# Recognition of a DUF6916 protein by an antibody Fv

The target is a DUF6916 domain-containing protein from Alphaproteobacteria. Its binding site consists of strands and adjoining loops, where hydrophobic side chains lie among charged and polar ones.

Target sequence: MFDLTTATADQFDEFQDQEFVVISVSEPITLKLIEVKKLGSGERDGGAFSLLWQGPATPILSQEIHRISHPIIGEQEIFLVPVAEKDVGLQYEAVFT

Starting Fv: VH: QVQLVQSGAEVKKPGSSVKVSCKASGGTLYDYDIGWVRQAPGQGLEWVGSVVPKLGTINYARKFQGRVTITADKSSNIAYMELTSLRFEDTAVYYCAREIDYDDDEYPRAYRLSYDVWGQGTTVTVSS VL: QSALTQPPSASGSPGQSVTISCTGTYNDIGVYGYVSWYQQHAGKVPKLMIFETSKRPSGVPDRFSGSKSGNTASLTVSGLQAEDEADYYCSSIDVNTRRGVFGGGTKLTVL

Modelled complex:
């Protein structure tokens, strides 16, 4: 099973451009993983990293822990932060340190 | 040119609450990180919290969590900071500030803490 | 989160350069480089001098420059002038908590 506590940026690279589904809300919301960015060293083996997702214009997800599903990664609890608004919708970031 | 005008000075007793307003003119608050920063007499700057109304991002400094509420009203273009359970050490000048206008909407706004436009400050004095 | 660490004072003679340091942690200064520097003259509101580690707002002279290395940011004031005498504060944001933090401030004296 995929384990976020030990996951690395390189493991997430294979999921770039794939769709994840937020299931902690009343109607599921599709997010597309559009960026995996290495942030440098820290306590995590392989270094800290960030994930950036593209979401729709509506609905908007709040800044909190959301349950997110992917066929390979399974259901995971991830703290999502709205960080930008584009014409097509909001972008959300999660940081793993 | 954006200007921030804050409500007037307040004298409060310990245990009471204060609500400071911050009205913008010449520009909007809705699309920006709106921060609250305080400065006790003879002391440095201390971040209290912030809101990005468009994104729904609200964050408070740990020491104020549970005592502070930061809001913004889009239609009036006014932001508010309410601090409850006031203590003597809450005596300070409270500033509102708006983040600098970035010419690139691809950057995360919530991570920058770059306040370009500042209100004049509101003195809150907590005295028995 | 603890305040970022700045020296309490710095000084230089007119025309010289002074560098003020600002030390934080990996999770604030180290990660994205969202370090800002503010100048505050006595009795005045703060003025943004540097944002995103090294960028200058319009109207800030290029003798003010910023940089970082690891968890330490630096503000360099070159060609020091009398009006540069002020308090200087750095700020950053923690990527995990999304909380802002200021440094304790540095009083810059022009000799």
């Amino acid at each position: 099973m995929f384990d976020l506590t030990t996951a690395t940026a390189d493991q997430f690279d294979e999921f770039q451009d794939q769709e994840f589904v937020v299931i902690s809300v009343s109607e599921p919301i599709t997010l597309k993983l559009i960026e995996v960015k290495k942030l440098g060293s820290g306590e995590r083996d392989g270094g800290a990293f960030s994930l950036l997702w593209q979401g729709p214009a509506t609905p908007i997800l709040s800044q909190e822990i959301h349950r997110i599903s992917h066929p390979i990664i399974g259901e995971q609890e991830i703290f999502l932060v709205p960080v930008a608004e584009k014409d097509v919708g909001l972008q959300y970031e999660a940081v793993f340190t | 040119q954006v200007q921030l005008v804050q409500s007037g000075a307040e004298v409060k007793k310990p245990g009471s609450s204060v609500k400071v307003s911050c009205k913008a003119s010449g520009g909007t608050l809705y699309d920006y990180d709106i921060g609250w920063v305080r400065q006790a007499p003879g002391q440095g700057l201390e971040w209290v919290g912030s809101v990005v109304p468009k994104l729904g991002t609200i964050n408070y400094a740990r020491k104020f969590q549970g005592r502070v509420t930061i809001t913004a009203d889009k239609s009036s273009n006014i932001a508010y900071m309410e601090l409850t359970s006031l203590r003597f050490e809450d005596t300070a000048v409270y500033y509102c500030a708006r983040e600098i206008d970035y010419d690139d909407d691809e950057y995360p706004r919530a991570y920058r803490l770059s306040y370009d436009v500042w209100g004049q400050g509101t003195t809150v004095t907590v005295s028995s | 989160q603890s305040a970022l660490t700045q020296p309490p004072s710095a000084s230089g003679s007119p025309g010289q350069s002074v560098t003020i340091s600002c030390t934080g942690t990996y999770n604030d200064i180290g990660v994205y480089g969202y370090v800002s520097w503010y100048q505050q003259h006595a009795g005045k509101v703060p003025k943004l001098m540097i944002f995103e580690t090294s960028k200058r707002p319009s109207g800030v002279p290029d003798r003010f420059s910023g940089s970082k290395s690891g968890n330490t940011a630096s503000l360099t004031v070159s060609g020091l002038q009398a009006e540069d005498e002020a308090d200087y504060y750095c700020s950053s944001i923690d990527v995990n908590t999304r909380r802002g933090v200021f440094g304790g401030g540095t009083k810059l004296t022009v000799l």

Residues are numbered sequentially along each chain. All structures and binding effects described here come from computation rather than measurement.

Initially, heavy-chain Leu55 and Tyr111 rest against target Val83. Light-chain Tyr32 and Arg98 converge on target Glu93, while light-chain Tyr26 meets a target loop at Ser41. Each mutant is made from, and compared with, the best design so far, called the incumbent.

## Light-chain N27H/R98Y

Relative to the starting Fv, N27H/R98Y is predicted to bind better. Light-chain His27 settles against target Thr97, which asparagine only grazed. Light-chain Tyr98 preserves the contact with target Val81 but exchanges a salt bridge to Glu93 for a hydrogen bond. Heavy-chain Tyr111 also gains a hydrogen bond to the target backbone at Pro82. Both changes are carried forward, although this mutant cannot separate their contributions.

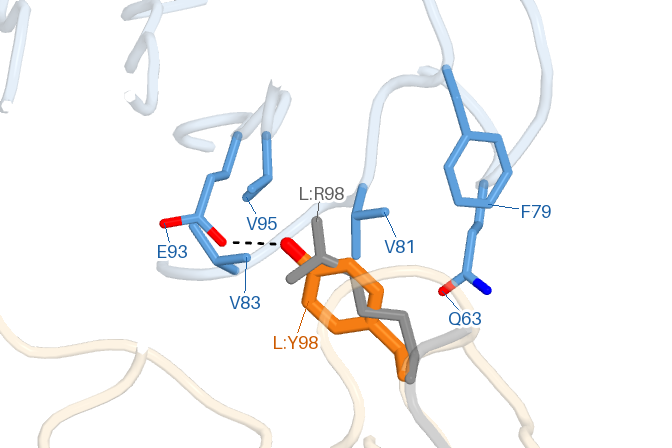
Light-chain R98Y, with the old side chain gray, the new one orange, and target residues including Val81 and Glu93 blue. These views use one predicted model apiece and draw its polar contacts as dashes; the description keeps to bonds found in a majority of the models.

## Light-chain Y98L

With Y98L, predicted affinity falls. Leucine touches target Val81 and Gln63 but cannot reproduce tyrosine's hydrogen bond to Glu93. The backbone bond between heavy-chain Ala110 and target Val83 also disappears. Hydrophobic contact alone appears insufficient here, and tyrosine stays.

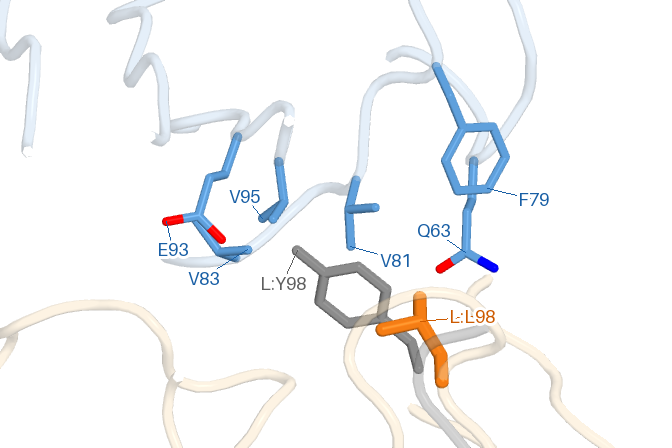
Light-chain Y98L beside target Gln63, Val81 and Glu93.

## Light-chain Y26R

Given Y26R, the Fv is expected to bind worse. Tyrosine hydrogen-bonds to the target backbone at Gly40 and Ser41 and lies against Ser41, Gly42, Ala48 and Thr97. Arginine touches just Gly42 and Glu43, without forming a salt bridge. The ring probably fits this loop better, and it is retained.

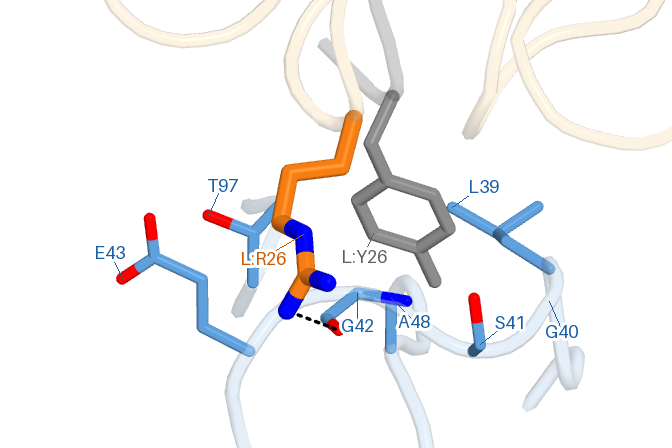
Light-chain Y26R with target Gly40, Ser41, Gly42 and Glu43.

## Heavy-chain L55F/I58T/R112K with light-chain H27N

Compared with the incumbent, this mutant is predicted to bind about equally well. Heavy-chain Phe55 covers the same target residues as leucine: Pro82, Val83, Ala84 and Leu90. Heavy-chain positions 58 and 112 make no lasting contact before or after. Light-chain Asn27 loosens the contact with target Thr97, and heavy-chain Arg109 loses its salt bridge to target Glu35, at no evident net cost. The incumbent stands.

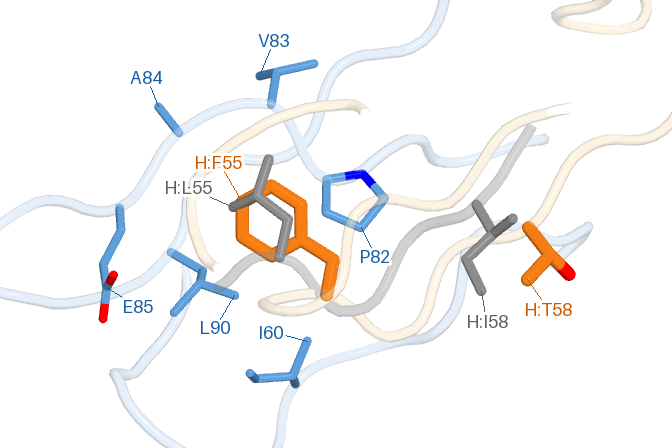
Heavy-chain L55F/I58T with target Pro82, Val83, Ala84 and Leu90.

## Light-chain Y32R

With Y32R, predicted affinity rises sharply. Tyrosine's hydrogen bond to target Glu93 becomes a salt bridge. Arginine offers a carboxylate both hydrogen-bond donors and an opposite charge, which plausibly explains the gain from this single change. The mutant becomes the incumbent.

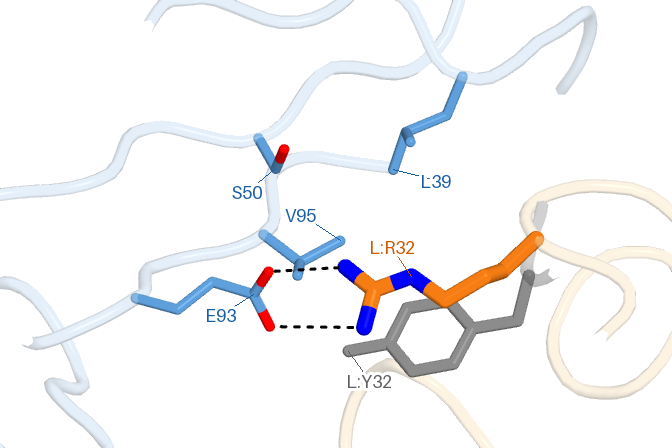
Light-chain Y32R among target Leu39, Ser50, Glu93 and Val95.

## Light-chain H27N

If the Fv receives H27N, it is expected to bind much as before. In this background, either residue merely brushes target Thr97. Histidine stays, but the neutral reversion suggests that the earlier paired gain owed more to light-chain R98Y.

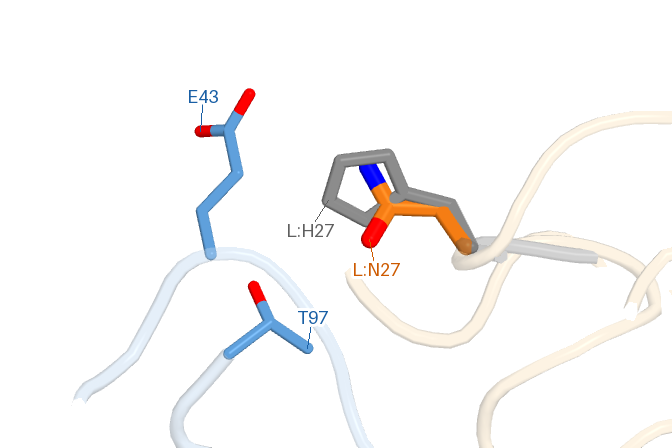
Light-chain H27N with target Glu43 and Thr97.

## Heavy-chain L55V/T57I/Y107R/Y111V

Against the incumbent, this combination is predicted to bind far worse. Heavy-chain Val111 loses tyrosine's contacts with target Val81 and Val83 and its hydrogen bond to the Pro82 backbone. The pose shifts, and heavy-chain Val55 meets target Ile60 instead of the Pro82–Glu85 stretch. Heavy-chain Ile57 adds contact with target Gln63, while heavy-chain position 107 remains peripheral. Shrinking the side chains that cover the strand is a likely cause, though no change is isolated. None is kept.

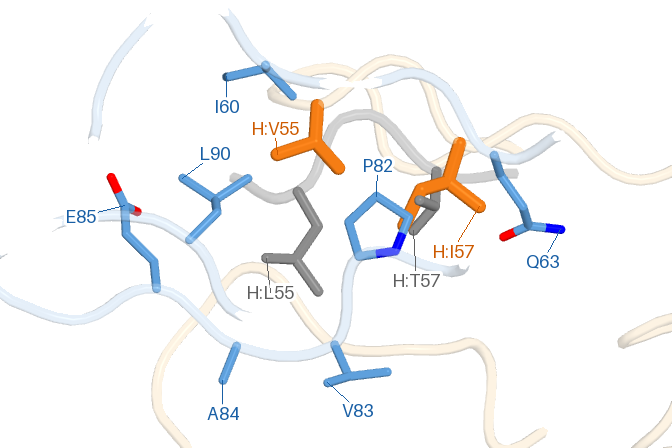
Heavy-chain L55V/T57I with target Ile60, Gln63 and Pro82 through Glu85.

## Heavy-chain P108G/Y111F

For P108G/Y111F, computed affinity declines. Heavy-chain Phe111 still lies against target Val81 and Val83 but lacks the hydroxyl that bonded to the Pro82 backbone. Heavy-chain Gly108, like proline, only skims target Val83 and Ala84. The missing bond, a more flexible loop, or both could be responsible. The pair is set aside.

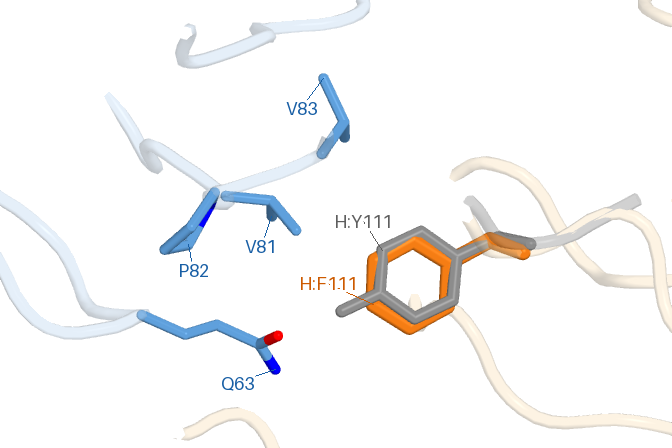
Heavy-chain Y111F beside target Val81, Pro82 and Val83.

## Heavy-chain E106D

Given E106D, the Fv is expected to bind about the same. Neither acidic side chain engages the target steadily. A hydrogen bond between light-chain Tyr26 and target Glu43 disappears without apparent penalty, and the incumbent is unchanged.

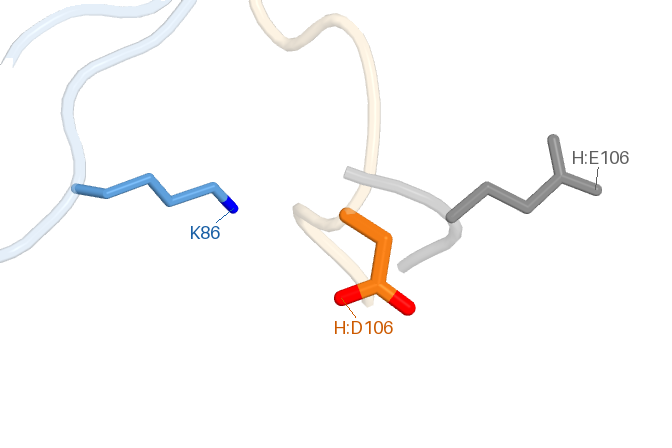
Heavy-chain E106D with target Lys86, the old binder superimposed on the new pose.

## Heavy-chain E106D/S114A with light-chain H27N/R32Y

Relative to the incumbent, this mutant is predicted to bind far worse. Light-chain Tyr32 returns to a hydrogen bond with target Glu93 in place of the salt bridge, and light-chain Tyr26 trades target Glu43 for Gly40 and Ser41. Neither heavy-chain position has a stable contact, and E106D and H27N were each neutral alone. Losing arginine is therefore the likeliest cause, although S114A is untested by itself. The changes are dropped.

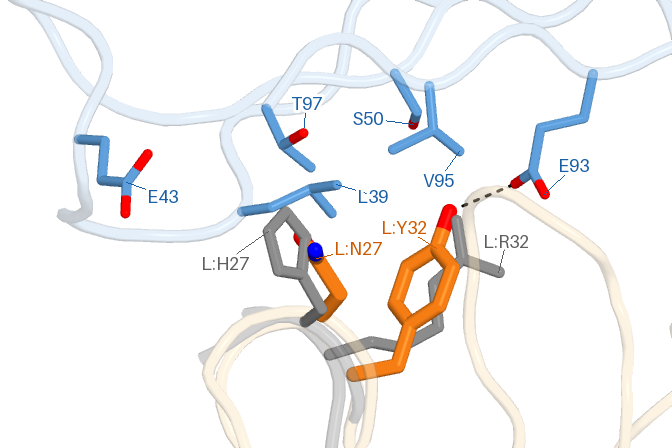
Light-chain H27N/R32Y with target Leu39, Glu43, Glu93 and Thr97.

## Light-chain H27W

With H27W, modelled affinity drops steeply. Tryptophan makes fuller contact with target Thr97, but light-chain Tyr26 moves from target Glu43 to Ser41, and heavy-chain Arg109 loses a salt bridge to target Glu93. New bonds form to target Glu85 and Lys86, so the contacts do not readily explain so large a loss. The bulky indole may disturb the overall fit, and histidine remains.

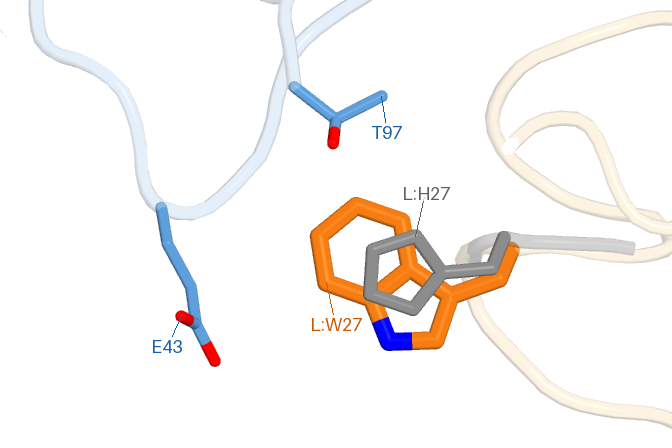
Light-chain H27W with target Glu43 and Thr97.

## Heavy-chain Y107F/Y111I with light-chain N96D/Y98L

If given these changes, the Fv is expected to bind far worse. Heavy-chain Ile111 gives up tyrosine's hold on target Val81–Val83, and heavy-chain Ala110 loses its backbone bond to that strand. Light-chain Leu98 forfeits target Phe79 and Glu93, whereas light-chain Asp96 preserves a hydrogen bond to target Thr97. Heavy-chain Phe107 finds target Ile34, Glu35 and Leu52, apparently too little to offset the central losses. The incumbent holds.

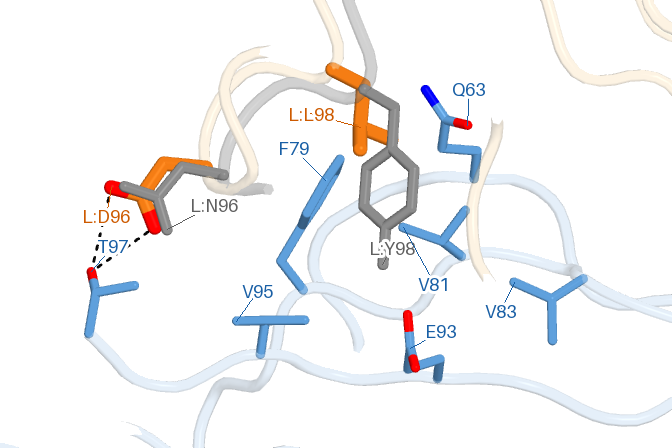
Light-chain N96D/Y98L with target Phe79, Val81, Glu93 and Thr97.

## Heavy-chain L55R/Y111N

Compared with the incumbent, L55R/Y111N is predicted to bind far worse. The mutant cannot be placed reliably on the target, so its contacts are unknown. The original leucine and tyrosine together cover target Val81 through Glu85, a largely nonpolar stretch that probably suits charged or small polar replacements poorly. Neither change is adopted.

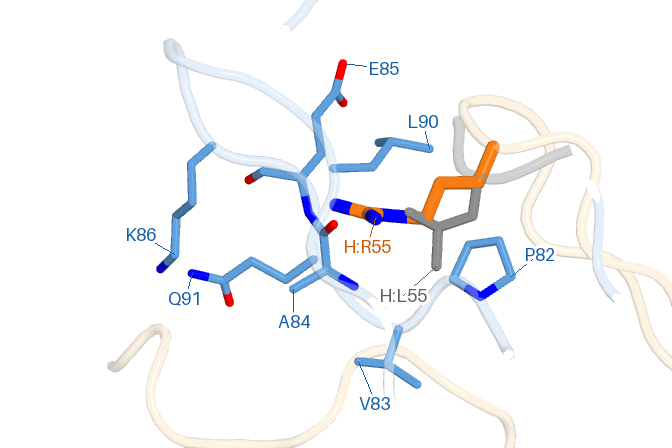
Heavy-chain L55R, overlaid on the earlier design's pose, with target Pro82 through Lys86 and Leu90.

## Heavy-chain T28S/K54V/A110R/L113M

For this combination, predicted affinity improves. Heavy-chain Val54 touches target Glu85 as lysine did, and heavy-chain Arg110 keeps alanine's backbone-to-backbone bond with target Val83. The other two positions have no persistent target contact before or after. These contacts do not explain the gain, and no single change can be credited. All four are carried forward.

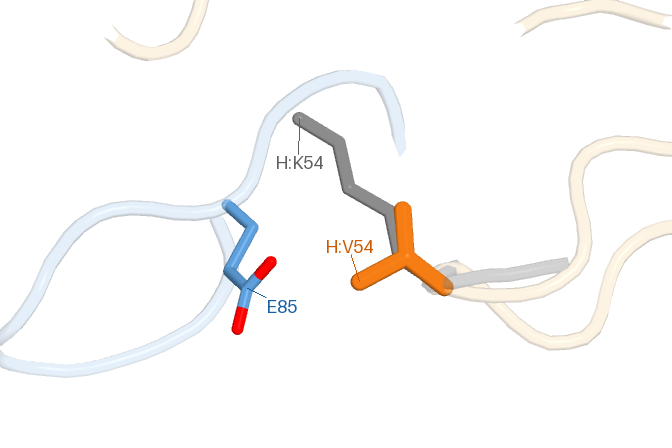
Heavy-chain K54V beside target Glu85.

## Heavy-chain Y107N with light-chain G30Y/R32K/Y98H

Given this set, the Fv is expected to bind far worse, and no dependable pose emerges. In the incumbent, heavy-chain Tyr107 lies along target Glu85–Asp87, light-chain Arg32 and Tyr98 engage target Glu93, and light-chain Gly30 grazes target Gly40. The changes could weaken these interactions or crowd the target near Gly40, but their effects cannot be separated. The set is discarded.

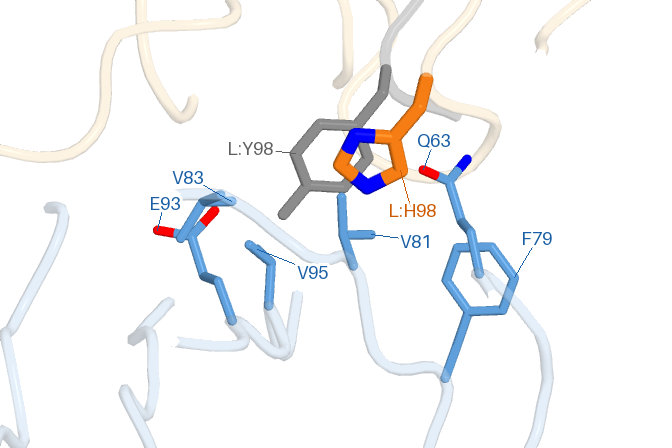
Light-chain Y98H with target Phe79, Val81 and Glu93.

## The resulting Fv

The best design combines heavy-chain T28S/K54V/A110R/L113M with light-chain N27H/Y32R/R98Y. It is predicted to bind far better than the starting Fv, through a confidently modelled interface.

Final Fv: VH: QVQLVQSGAEVKKPGSSVKVSCKASGGSLYDYDIGWVRQAPGQGLEWVGSVVPVLGTINYARKFQGRVTITADKSSNIAYMELTSLRFEDTAVYYCAREIDYDDDEYPRRYRMSYDVWGQGTTVTVSS VL: QSALTQPPSASGSPGQSVTISCTGTYHDIGVRGYVSWYQQHAGKVPKLMIFETSKRPSGVPDRFSGSKSGNTASLTVSGLQAEDEADYYCSSIDVNTYRGVFGGGTKLTVL

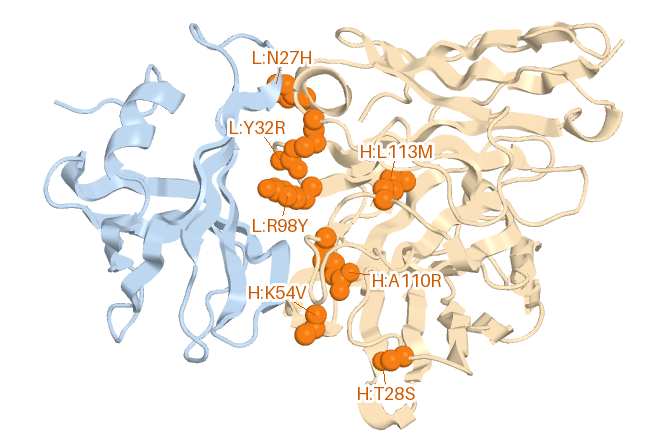
The final complex, with the target pale blue, the Fv pale orange, and side chains that differ from the start as orange spheres.

## What the target wants

The predictions most clearly favor arginine at light-chain position 32, paired with target Glu93. They also favor light-chain Tyr98, which combines a hydrogen bond to that glutamate with nonpolar contact at target Val81, and light-chain Tyr26 against the target loop around Gly42.

Along target Val81–Glu85, they favor heavy-chain Tyr111 and a substantial hydrophobic residue at heavy-chain position 55, either leucine or apparently phenylalanine, though this evidence comes from combined changes. Heavy-chain position 110 bonds to the same strand through its backbone, with either alanine or arginine.

The predictions disfavor tryptophan at light-chain position 27, arginine at light-chain position 26, leucine at light-chain position 98, and combinations that shrink the strand-covering residues or make them more polar. Added contact at the rim does not appear to repay the loss of these central interactions.